The target is an XRE family transcriptional regulator: MKLRDYISQLHSPDLIAYAQRCSISHSYLRLHVKYASKNPSVPLIKALARESEGAVSLPEVLEHFGIIEPHIVTDVA

The starting nanobody, numbered sequentially along its chain: QLQLVESGGGLVQAGGSMRLSCAASRNITNYGMGWHRQAPGKQRELVAKIYRRGTFYADSVKGRFTISRDNTKNTVYLQMNSLKVEDTAVYYCAAYTYINFELYWGQGTQVTVSS

Predicted complex (target, then binder):
Amino acid sequence: MKLRDYISQLHSPDLIAYAQRCSISHSYLRLHVKYASKNPSVPLIKALARESEGAVSLPEVLEHFGIIEPHIVTDVA
Amino acid sequence: QLQLVESGGGLVQAGGSMRLSCAASRNITNYGMGWHRQAPGKQRELVAKIYRRGTFYADSVKGRFTISRDNTKNTVYLQMNSLKVEDTAVYYCAAYTYINFELYWGQGTQVTVSS
Repeated sequence: MKLRDYISQLHSPDLIAYAQRCSISHSYLRLHVKYASKNPSVPLIKALARESEGAVSLPEVLEHFGIIEPHIVTDVA
Repeated sequence: QLQLVESGGGLVQAGGSMRLSCAASRNITNYGMGWHRQAPGKQRELVAKIYRRGTFYADSVKGRFTISRDNTKNTVYLQMNSLKVEDTAVYYCAAYTYINFELYWGQGTQVTVSS
């Protein structure tokens, strides 16, 4: 799922816990990560995917920050 | 090394229902499982996802589609109700492990909704 949608659906206790597992402040997650307003570190990118526990994939985190573009797939992998 | 095989696609009239299945070759308990769809010339989009702590639905399918899993059968389902012509697409099962960032895709099953 999109990282912004995942963050938006978390209740405050779970959002605070998620920020803590990612080693960032609740404010930083809510204000900068959610809206992709600052460039993330590689460790933060990995943590955002890992600590979502299957909700957000690593490519979906990269798409959220505009590091990669969403793609059209014409062939089955 | 995880293999995913979708089934249950086909032709259905608008307003009808259909259930897709995704059989996995291994235990899927530690995977986030999802259904994506792609219409010709469009981007592949997430339709529904089931993960450890919840589910997610795209706004276009909320209230009409239901994702579920049966870990004893290593199978994920997509129940599609009140089908619309715009639901016509190839539907892909996806498995994501957050432990090592592996991502697996099925080959897809065609769903065609006629008016």

All structures and binding outcomes here are computed rather than measured.

The first trial combines R52F+F56L+F101Y. In the binder's CDR2, R52 forms a salt bridge with target E53 and F56 rests on target M1, while F101 in CDR3 lies against target K46, A49, R50 and L58. If we introduce these changes, we see much looser predicted binding. No reliable pose emerges, and the three effects cannot be separated. The starting design remains the incumbent.

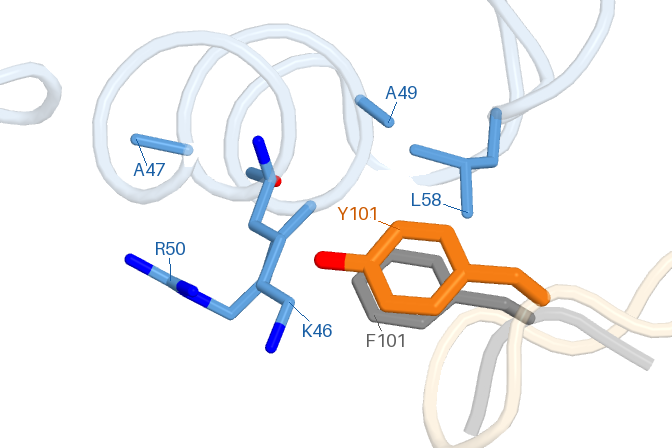
F101Y is overlaid on the earlier pose, with the old side chain gray, the new one orange, and target K46, A49, R50 and L58 blue. In every panel, a dashed line is a polar contact in that particular model; some don't hold up in repeat predictions, and the text doesn't count them.

The next trial takes F56L alone, replacing the ring that meets target M1. Scored against the target, the variant shows a large loss in predicted affinity. Its placement is uncertain, but methionine often pairs well with aromatic faces, and leucine may be a poor substitute despite being hydrophobic.

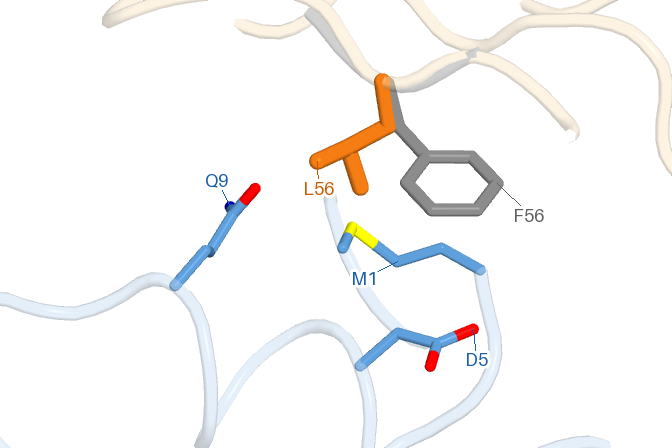
F56L is overlaid on the earlier pose near target M1, D5 and Q9.

Y98V shortens a CDR3 residue that lies across target R50, E53 and G54. With Y98V in place, the binder is predicted to underperform the incumbent. The new contacts are unresolved, though a short, branched side chain probably cannot cover the same stretch of target.

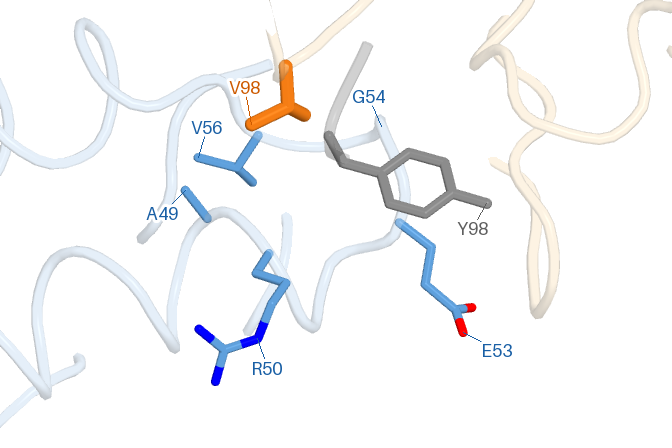
Y98V is shown with target R50, E53 and G54.

F101V puts valine in place of the ring lying among target K46, A49, R50 and L58. This change is expected to strongly disfavor complex formation. No dependable binding geometry results. Valine likely falls short of the nonpolar surface formed by the target's alanine, leucine and the stems of its two basic residues.

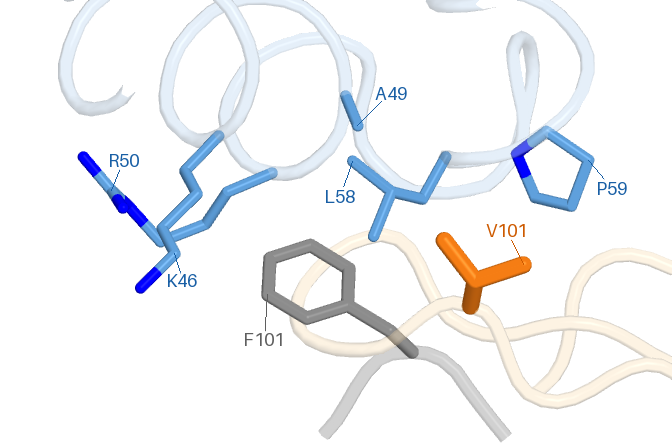
F101V is set on the earlier pose beside target K46, A49, R50 and L58.

Y96D exchanges a CDR3 tyrosine touching target G54, V56 and S57 for a small acid. Here the change raises predicted binding greatly, and the variant becomes the incumbent. D96 touches only target S57, so the contacts alone do not explain the gain. A compact polar group may simply fit beside this target loop more comfortably than a ring.

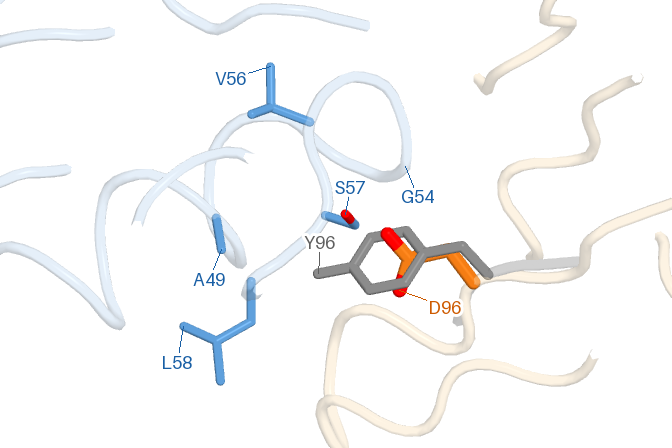
Y96D is shown with target G54, V56 and S57.

R53Y+D96Y+Y98E restores that tyrosine and alters two other positions. Binder R53 pairs with target E53 but also sits near the like charge of target R21; D96 meets target S57, and Y98 covers target R50, E53 and G54. If we introduce all three, modelled binding becomes far looser. No clear pose remains. Undoing Y96D probably contributes, and a glutamate at 98 may be repelled by target E53.

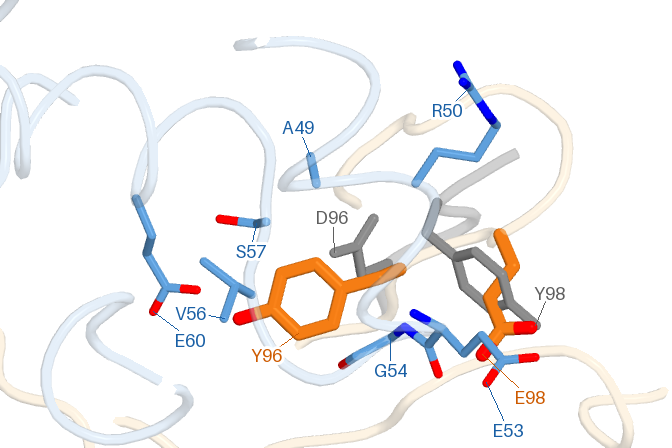
D96Y+Y98E is set on the earlier pose near target R50, E53, G54 and S57.

Y51D+R53Y+F101Y involves the binder's Y51, which contacts target M1, G54 and A55 and hydrogen-bonds to target Q9. It also replaces the arginine paired with target E53 and the phenylalanine beside target L58. The variant shows a steep loss in computed affinity and cannot be placed reliably. Stripping the ring from position 51 is one plausible cause, though this trial does not isolate it.

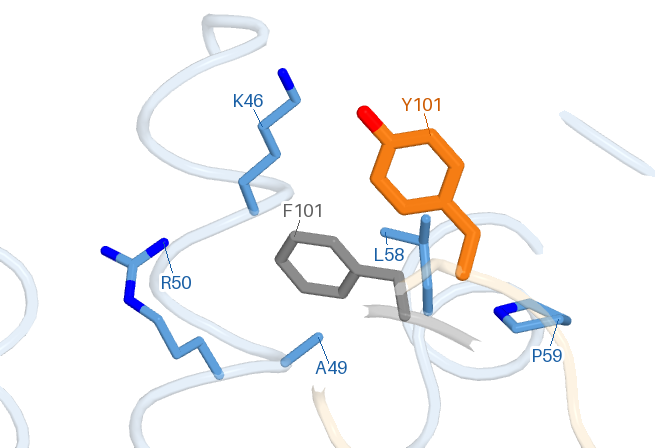
F101Y is overlaid on the earlier pose among target K46, R50, L58 and P59.

Y98Q offers a flexible amide where tyrosine lies on target R50, E53 and G54. With it in place, the binder is predicted to fall far behind the incumbent. Its contacts are uncertain, but the result suggests that hydrogen-bonding ability cannot replace a broad, flat ring.

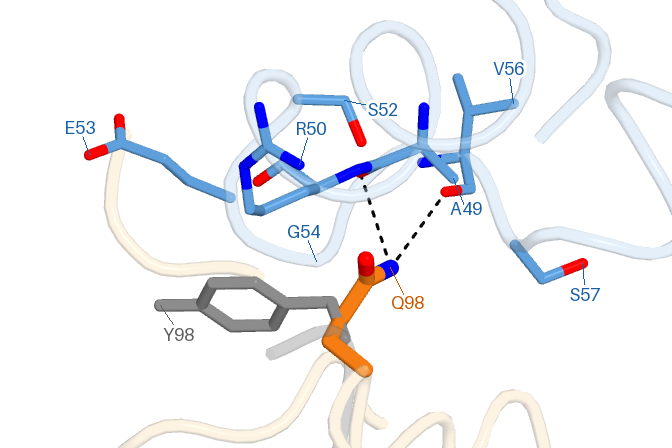
Y98Q appears beside target R50, E53 and G54.

R53K+Y98K+F101W keeps a positive charge near target E53, adds another where Y98 covers target R50, E53 and G54, and enlarges the ring against target K46 and L58. The combination is expected to disfavor complex formation heavily, and it yields no convincing pose. Lysine may pack poorly at 98, or tryptophan may be too large at 101.

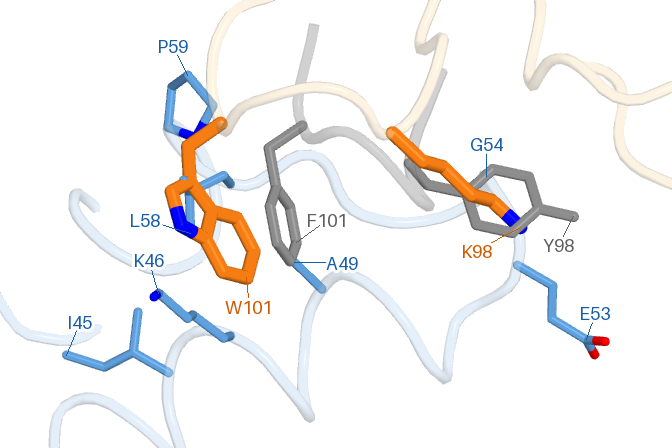
Y98K+F101W is laid onto the earlier pose near target K46, E53, G54 and L58.

R52K+D96I+Y98H alters the binder's R52 salt bridge to target E53, its contact with target S57, and its ring over target R50 and G54. Here the changes lower predicted binding sharply. The bound arrangement is unclear. Charge survives at 52 and a ring at 98, so altered shape there, or lost polarity at 96, may be responsible.

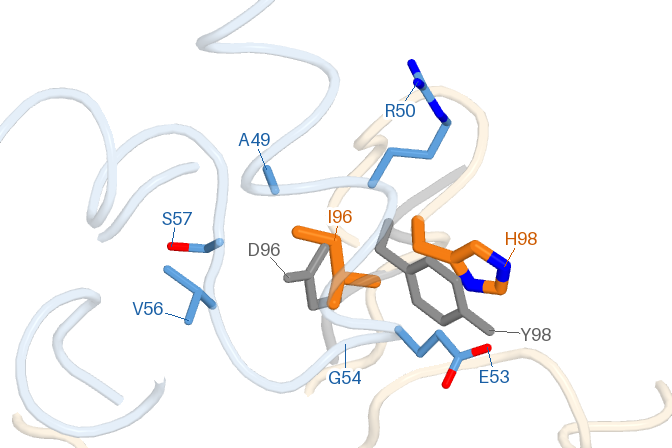
D96I+Y98H is shown with target R50, E53, G54 and S57.

K49E+Y51M+F56Y reworks CDR2. Binder K49 hydrogen-bonds to the backbone of target G54 and A55 and forms a salt bridge with target E60, while Y51 and F56 share target M1. If we introduce this set, we see far looser binding in the prediction, with no trustworthy pose. Glutamate cannot donate those hydrogen bonds and may repel target E60, although the other changes could also matter.

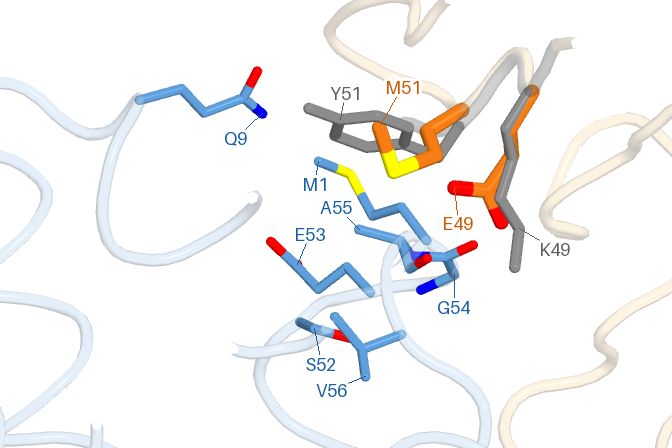
K49E+Y51M is laid onto the earlier pose near target M1, Q9, G54 and A55.

F101H puts a smaller, polar ring where phenylalanine meets target K46, A49, R50 and L58. Scored against the target, it shows a large loss in expected affinity. Its position is poorly defined. Together with the valine result, this suggests that the site needs both size and hydrophobicity.

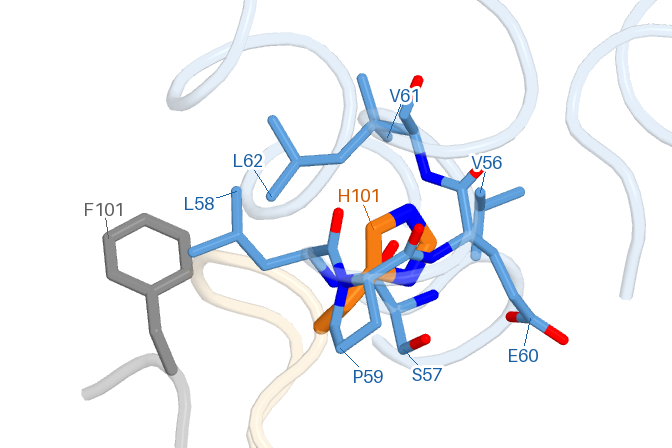
F101H is overlaid on the earlier pose near target S57, L58 and P59.

Y98N substitutes a short amide for the ring spanning target R50, E53 and G54. With Y98N in place, the modelled binder underperforms the incumbent by a wide margin. As with glutamine, no firm pose emerges, and lost ring packing is the likely reason.

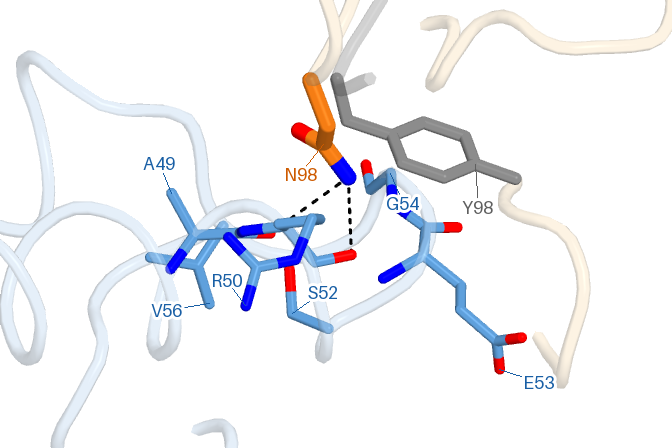
Y98N appears with target R50, E53 and G54.

T29I+R53G+T97D replaces two binder threonines, in CDR1 and CDR3, that have no consistent target contact, along with the arginine near target E53 and R21. Here the changes raise predicted binding, and all three join Y96D in the incumbent. None of the new residues steadily touches the target, and binder K49 loses its hydrogen bond to target G54. Relief of repulsion from target R21 or a shift in loop shape could help, but no single change can take the credit.

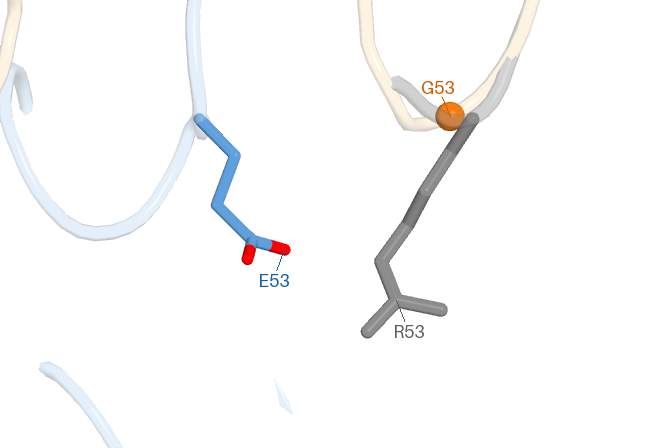
R53G is shown with target E53.

R52H+F56N+F101N replaces the arginine bridging to target E53, the ring on target M1, and the ring against target K46, R50 and L58. The set is predicted to strongly disfavor complex formation. The binder has no well-defined placement, plausibly because a charge pair and two hydrophobic contacts are weakened together.

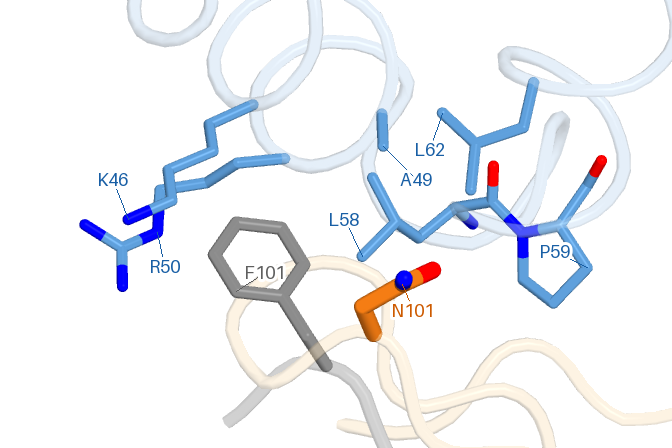
F101N is set on the earlier pose beside target K46, R50 and L58.

D96L swaps the aspartate touching target S57 for a similarly branched but nonpolar residue. If we introduce it, we see much looser computed binding. L96 touches target G54 and S57, and binder Y51 gains a contact with target Y6. However, binder K49 loses its salt bridge to target E60, and Y98 no longer rests on target R50. Like tyrosine, leucine may be too bulky or too nonpolar for this spot.

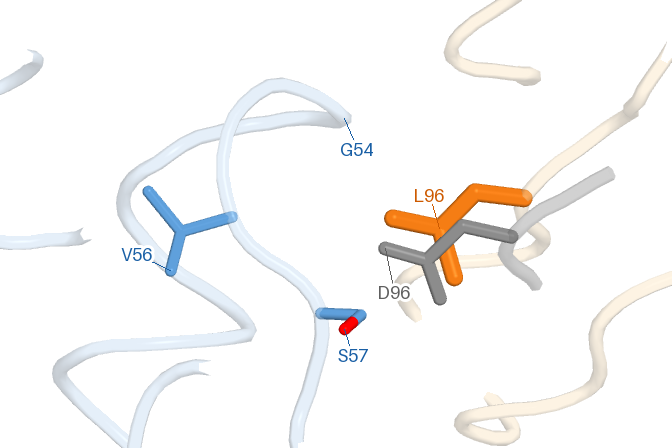
D96L is shown with target G54, V56 and S57.

The best design overall carries T29I+R53G+Y96D+T97D and is predicted to bind far better than the start, through a confidently modelled interface: QLQLVESGGGLVQAGGSMRLSCAASRNIINYGMGWHRQAPGKQRELVAKIYRGGTFYADSVKGRFTISRDNTKNTVYLQMNSLKVEDTAVYYCAADDYINFELYWGQGTQVTVSS

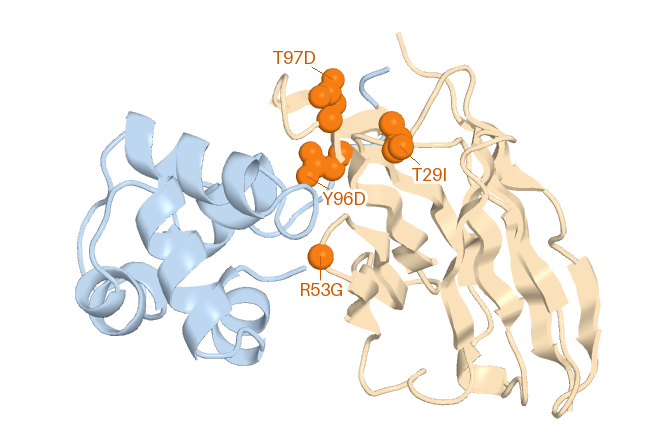
The final complex shows the target in pale blue and the binder in pale orange, with side chains that differ from the start as orange spheres.

Against this target, the predictions favor aromatic packing supported by charge pairs. Single changes give the clearest support for three binder rings: F56 on target M1, Y98 across target R50, E53 and G54, and F101 against target K46, R50 and L58. At binder position 96, beside target S57, they favor a small, polar aspartate over tyrosine or leucine, even though the larger residues touch more of the target.

The modelled interface also uses binder K49 to pair with target E60 and the A55 backbone, R52 to pair with target E53, and Y51 to cover target M1, G54 and A55 while bonding to target Q9. These three are changed only in combinations, so their individual importance is less certain. The backbone of binder I99 adds a hydrogen bond to target R50, while the salt bridge from binder position 53 appears dispensable, at least alongside T29I+T97D.

The predictions favor keeping K49 and R52 positive and Y51 intact, and they argue against smaller or more polar replacements for the rings at 56, 98 and 101, and against hydrophobic bulk at 96.